Q: A histidine on a loop, just ahead of a strand, marks this site on a bacterial BolA family transcriptional regulator.

The target sequence is: MSLQEERIIQIRRRLTEVFCPESLTVLDESDHHIDHVNTTKGEKGHFFVCIVAKAFENKNLVDCHRMVYSALCDFMKSDIHALRIQAKSS

The starting minibinder, 86 residues long, is: MSYEEIAEKIKSMNITPENIKEVLEEIRRLLREEVSSRRQKRAIDELIEDGAEFEAQKARENPEINPKSAVLALFESIVSILERLA

Here is the predicted structure of the unmutated complex.
């Protein structure tokens, strides 16, 4: 199991525990830069999260974004360099 | 400037731990020019302010890592919210 696969499993587990989502997609977007000539280091650890949960009901969109970020805060220090989020209520 | 043009501008920038807050302020300005509603403008302000503090701290703690991808990810998340608010 690769490091990125382990990171996806951990992110999915955490978001499931916190939000009990109806729909959850976690994608590794790091490979989008493999054939790119650039000076960017740390492009590994790029993730996209799309999450649909009742926990977001009656929350404005900014608050939903904040809630997802907060749930992954410890991962943001070591495993996630870039995180793209789409969060919505059911 | 369209969201796509803003994205291309961000990709062309030299973003560093020292200038990341200035870059995010420029992104705030460009996004506010693109949208019309107070809800959209407030969302931009709140997300940029949150991002400026968080991403600046992260960039200082990881100086070997280019913060451009993180800025782009934040930008794309903001655009998704703005489209939902439109």
């Amino acid at each position: 199991m690769s490091l990125q696969e382990e990171r996806i499993i951990q992110i999915r587990r955490r978001l499931t525990e916190v939000f009990c989502p109806e729909s959850l997609t976690v994608l590794d977007e790091s490979d989008h830069h493999i054939d790119h000539v650039n000076t960017t280091k740390g492009e590994k650890g790029h993730f996209f999260v799309c999450i649909v949960a009742k926990a977001f009901e009656n929350k404005n969109l900014v608050d939903c974004h904040r809630m997802v970020y907060s749930a992954l805060c410890d991962f943001m220090k070591s495993d996630i360099h870039a995180l793209r989020i789409q969060a919505k209520s059911s | 400037m369209s969201y796509e043009e803003i994205a291309e501008k961000i990709k062309s920038m030299n973003i560093t731990p020292e200038n990341i807050k200035e870059v995010l302020e420029e992104i705030r300005r460009l996004l506010r020019e693109e949208v019309s509603s107070r809800r959209q403008k407030r969302a931009i302000d709140e997300l940029i302010e949150d991002g400026a503090e968080f991403e600046a701290q992260k960039a200082r703690e990881n100086p070997e890592i280019n913060p451009k991808s993180a800025v782009l990810a934040l930008f794309e998340s903001i655009v998704s919210i703005l489209e939902r608010l439109a």

How do they meet?

A: Every structure and outcome here is a computed prediction, not a measurement. On binder helix 3, E46 and D50 form salt bridges with target R66, while L47 and F54 cover the target's helical surface. Binder helix 4 follows the target strand, and the connecting loop meets that histidine, H81. Each candidate is built on and compared with the best so far, the working design.

Q: What happens with I65L in the binder's loop and A73R in helix 4?

A: The candidate ranks far lower. Originally, I65 rests on target H81 and A73 on target A82 and R84; now no reliable pose emerges. Arginine may crowd the strand or repel target R84, but the two mutations cannot be separated.

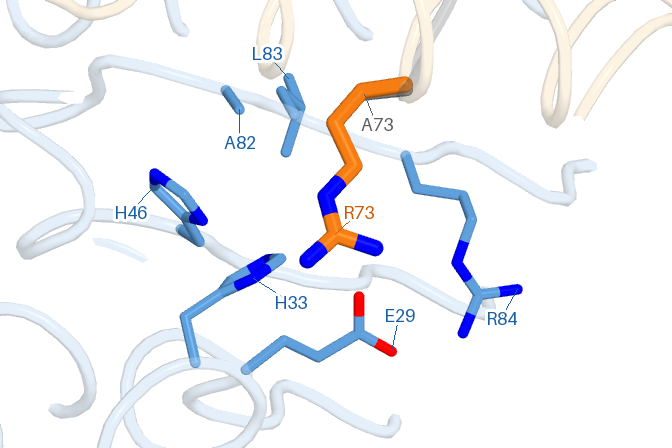
A73R, overlaid on the earlier pose, has the old side chain in gray, the new in orange and target residues including A82 and R84 in blue. Dashes in these pictures mark polar contacts in a single prediction; only those that persist from model to model count as bonds in the text.

Q: And E64K, in the loop?

A: It ranks lower. Neither side chain touches the target steadily, so direct contacts offer no explanation. Elsewhere, binder S69 gains a hydrogen bond to target E43, while binder N66 loses its backbone bond to target H81 and binder R84 leaves target K88.

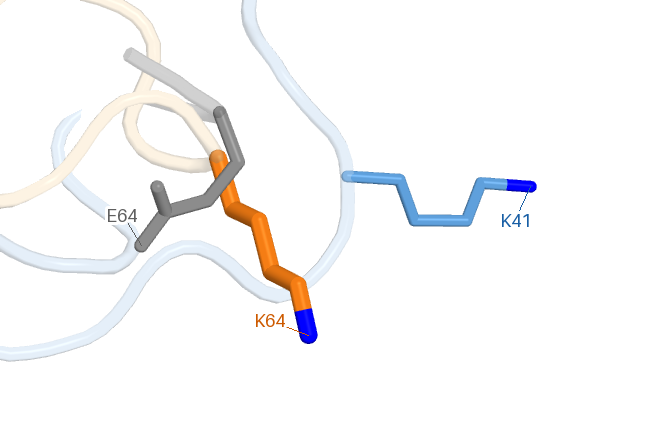
E64K is shown with target K41.

Q: What about A70Y, early in helix 4?

A: That ranks far lower. Alanine only grazes target H81 and A82, and with tyrosine the binder cannot be placed confidently. There is probably too little room for a large ring.

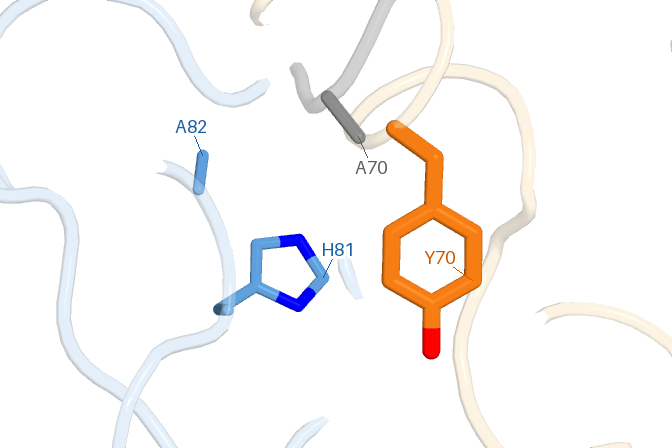
A70Y appears beside target H81 and A82.

Q: How does A73Y fare, a turn further along?

A: It ranks lower. Tyrosine keeps alanine's contacts with target A82 and R84, adds packing against H33, H46 and L83, and hydrogen-bonds to E29 and H33. Binder S69 also reaches target H46. These gains do not explain the drop: more contacts need not mean better predicted binding.

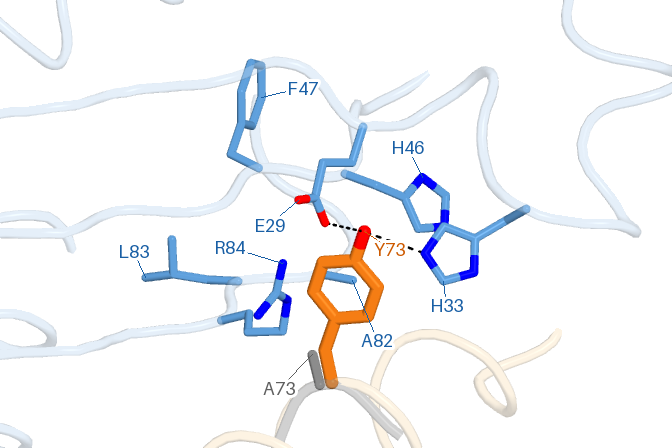
A73Y is drawn among target residues including E29, H33, H46 and R84.

Q: Back in the loop, what does E64Y do?

A: The candidate ranks lower. Glutamate has no steady partner in this model, yet tyrosine leaves the pose uncertain. Since lysine also does worse, the negative charge may be useful.

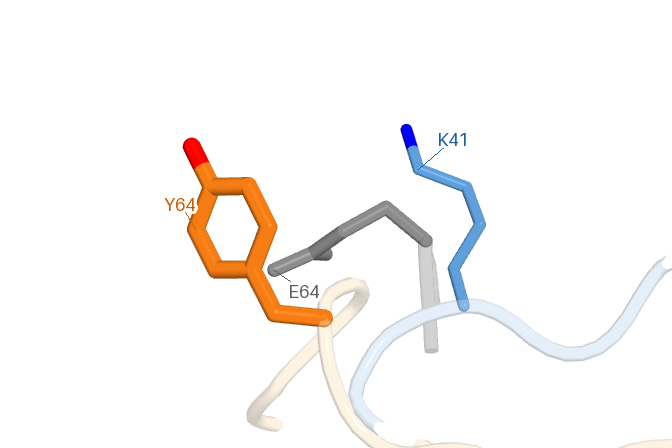
E64Y is overlaid on the earlier pose, with target K41.

Q: And A43L, in helix 3?

A: It ranks much lower. Alanine just brushes target V62, whereas leucine yields no dependable pose. What looks like space to fill may be too tight for a branched side chain.

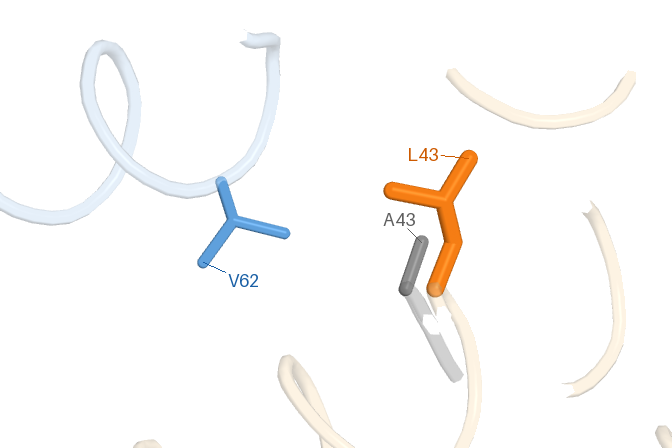
A43L is shown with target V62.

Q: What comes of E4D in helix 1 with K58S in helix 3?

A: The pair ranks far lower. E4 has no lasting target contact, but K58 hydrogen-bonds to the backbone of target H81. The candidate has no trustworthy pose. Serine's short reach is the likelier cause, though neither mutation is isolated.

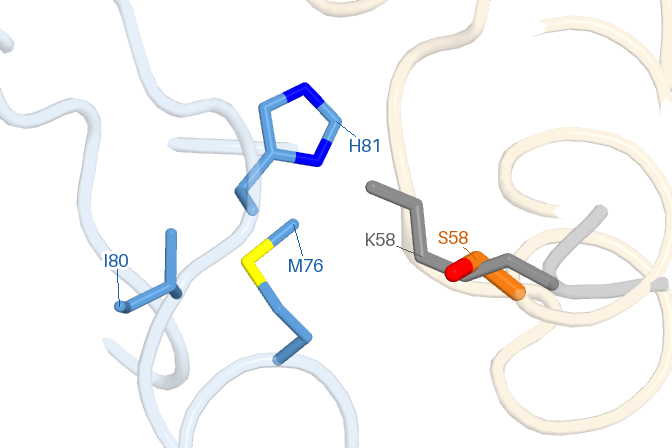
K58S appears with target M76, I80 and H81.

Q: What about K58R?

A: This ranks far higher and becomes the working design. Where lysine bonds only to target H81, arginine hydrogen-bonds to the backbones of M76, I80 and H81 and lies against M76. Its broad guanidinium group can donate to several carbonyls at once, which plausibly explains the gain. Binder N62 also gains a bond to the backbone of target K77, while binder N66 loses its bond to H81.

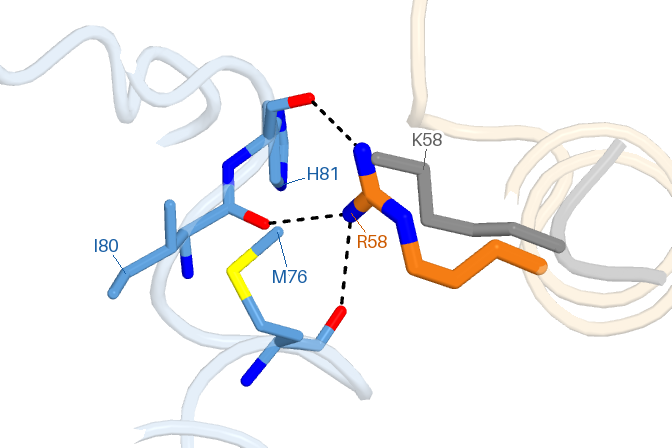
K58R appears with target M76, I80 and H81.

Q: How does the binder's R84M fare, late in helix 4?

A: It ranks about level and is not kept. Methionine preserves packing against target L61 but gives up contact with K88 and a hydrogen bond to the A87 backbone. The arginine's charged tip therefore seems dispensable.

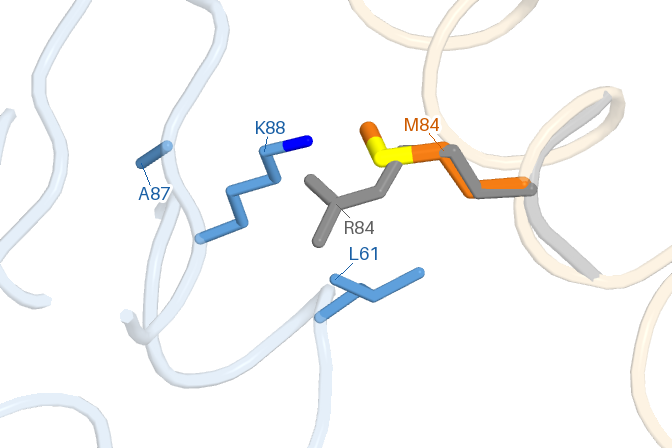
R84M is shown with target L61, A87 and K88.

Q: And F54W, in helix 3?

A: The candidate ranks far lower. Phenylalanine nestles against target Y69 and M76; tryptophan leaves the complex without a reliable arrangement. This hydrophobic patch may not accommodate the larger ring system.

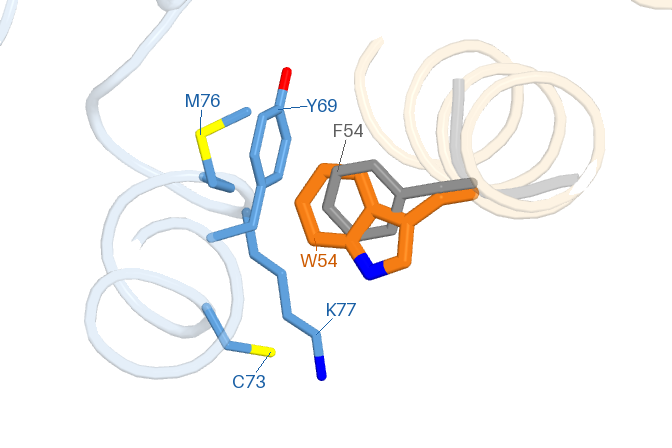
F54W is drawn with target Y69, C73, M76 and K77.

Q: What does S80A do in helix 4?

A: The ranking is essentially unchanged, and serine stays. Both side chains sit against target Q86, suggesting the hydroxyl adds little.

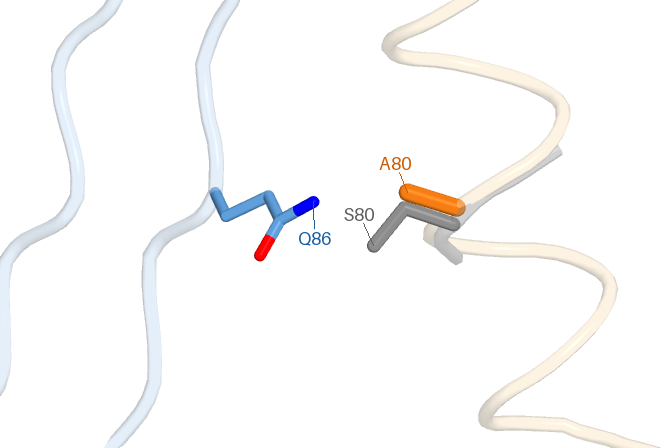
S80A appears beside target Q86.

Q: What about A70P?

A: It ranks higher and joins K58R in the working design. Like alanine, proline only skims target H81 and A82. Binder N66 regains its backbone bond to H81, but binder F54, N62 and A73 lose contacts with target Y69, K77 and L83, respectively. Binder R58 and R84 also approach the like charges of target K44 and K88. This mixture does not explain the gain; proline may stiffen the start of helix 4 without tyrosine's bulk.

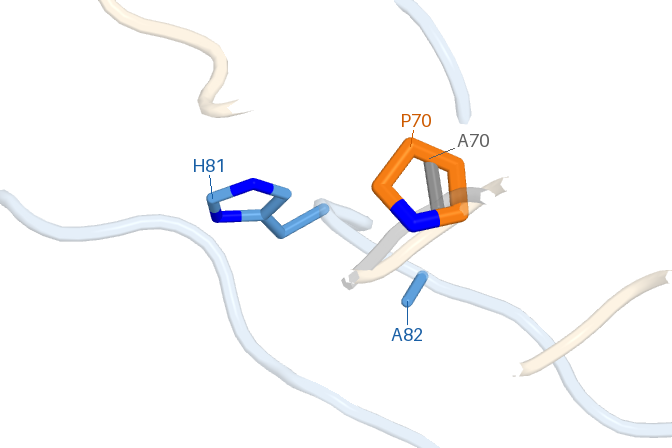
A70P is shown with target H81 and A82.

Q: And N66Q in the loop together with S69Y in helix 4?

A: The pair ranks higher, and both mutations are carried forward. Glutamine keeps the backbone hydrogen bond to target H81 and adds packing there. Serine hardly reaches target H46, H81 and A82, whereas tyrosine settles against H46, a reasonable partner for an aromatic ring. Binder R58 is also no longer close to target K44. This candidate alone cannot divide the credit.

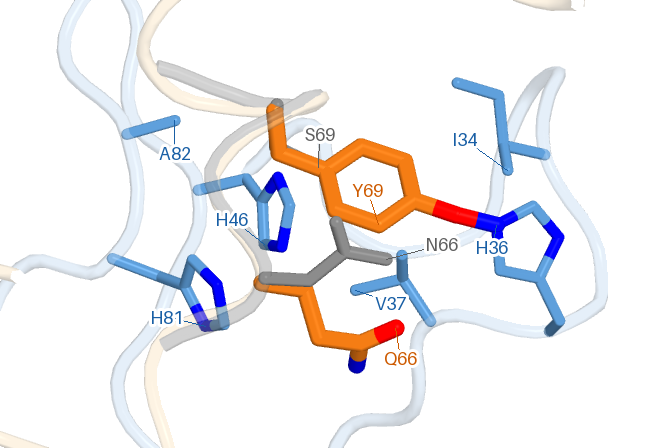
S69Y and N66Q appear with target residues including H46, H81 and A82.

Q: What follows from K68R and A73E, both in helix 4?

A: Together they rank far lower. Binder position 68 makes no steady contact either way. Glutamate retains alanine's packing on target A82, L83 and R84, adding a salt bridge to R84 and a hydrogen bond to H33. However, it sits near the negative target E29, and binder E76 loses its own bridge to target R84. Repulsion and competition may be responsible, though K68R cannot be excluded.

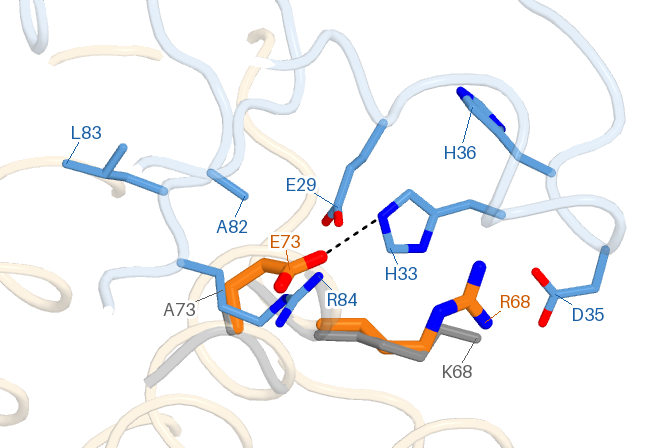
A73E and K68R are drawn with target residues including E29, H33 and R84.

Q: And L72I with S77D, in the same helix?

A: They rank about the same, so the working design stands. Neither residue at binder position 72 engages the target steadily. Aspartate keeps serine's hydrogen bond to the target I85 backbone, adds one to H65 and packs against H65, R84 and I85. Binder I81 gains contact with target H65, while binder A73 and S80 lose target R84 and Q86, respectively. The changes may cancel.

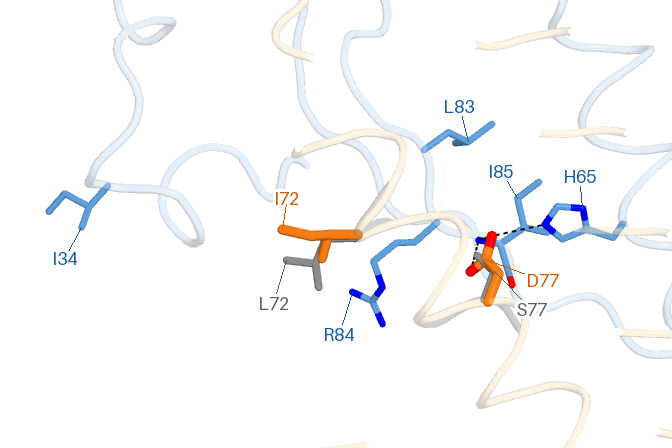
S77D and L72I appear with target residues including H65, R84 and I85.

Q: What if Q66N restores the loop's asparagine?

A: It ranks roughly even, and glutamine is retained. The backbone bond to target H81 survives, and binder Y69 picks up packing on H81 as position 66 loses it. This points to S69Y as the main source of the earlier paired gain.

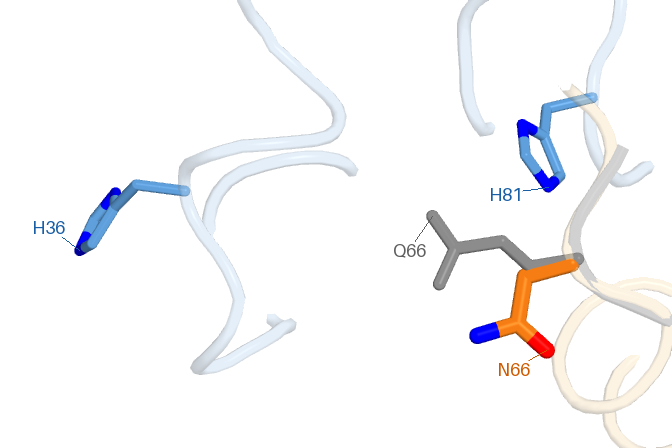
Q66N is shown with target H36 and H81.

Q: How about L47R, in helix 3?

A: That ranks far lower. Leucine lies against target V62 and H65; with arginine, no confident placement is found. A positive charge probably suits this packed spot poorly, particularly near target R66.

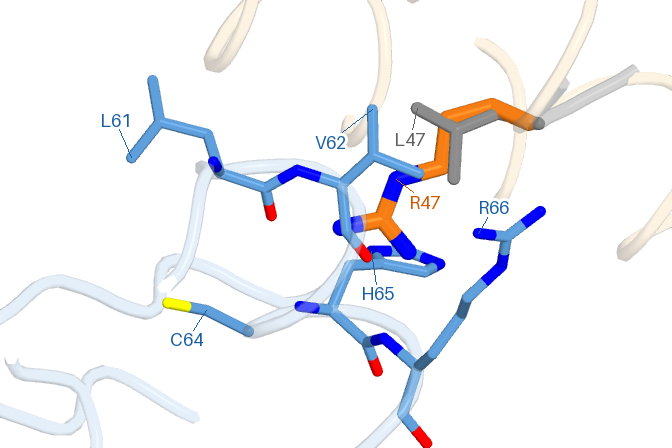
L47R is overlaid on the earlier pose, with target residues including V62, H65 and R66.

Q: And D50Y, a turn along?

A: The candidate ranks lower. Tyrosine trades aspartate's salt bridge with target R66 for packing against target R66 and Y69. Binder E46 loses its bridge to R66 too, and binder R84 leaves target L61. Packing apparently cannot replace the charge pairing.

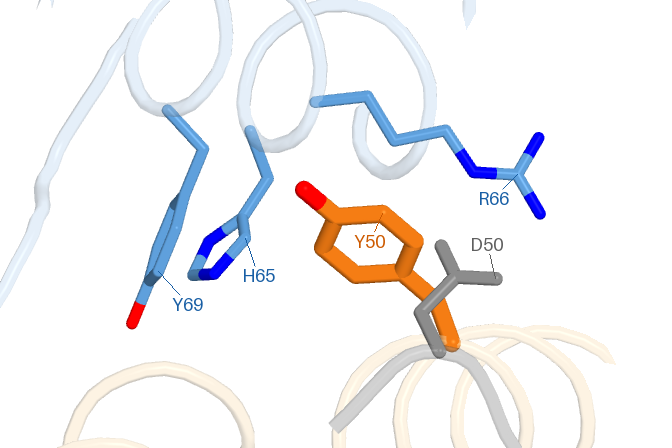
D50Y appears with target H65, R66 and Y69.

Q: Which design is best overall?

A: The one carrying K58R, N66Q, S69Y and A70P. It ranks far higher than the start and has a confidently predicted interface.

Its sequence is: MSYEEIAEKIKSMNITPENIKEVLEEIRRLLREEVSSRRQKRAIDELIEDGAEFEAQRARENPEIQPKYPVLALFESIVSILERLA

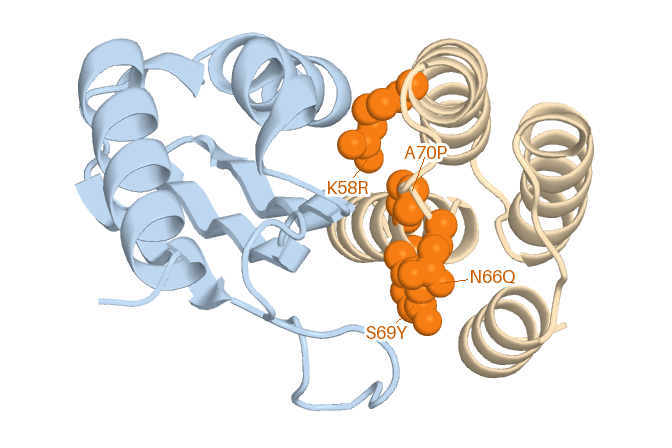
The whole final complex has the target in pale blue, the binder in pale orange and the changed side chains as orange spheres.

Q: What does this target want from a binder?

A: The predictions favor arginine at binder position 58 to engage the target backbone at M76, I80 and H81, tyrosine at 69 against target H46, and proline at 70. On helix 3, they favor acidic E46 and D50 facing target R66, with hydrophobic L47 on target V62 and H65, and F54 on target Y69 and M76. Binder E64 is also worth keeping, and pairs with target K44 in the final model.

Along helix 4, E76 bridges to target R84, S77 bonds to the target I85 backbone, and binder I81 and L85 cover target L61. Binder positions 66, 72, 77, 80 and 84 tolerate the mutations tried. The predictions argue against bulky replacements for the binder's alanines at 43, 70 and 73, a larger ring at 54, a positive charge at 47, and giving up the acids at 50 and 64.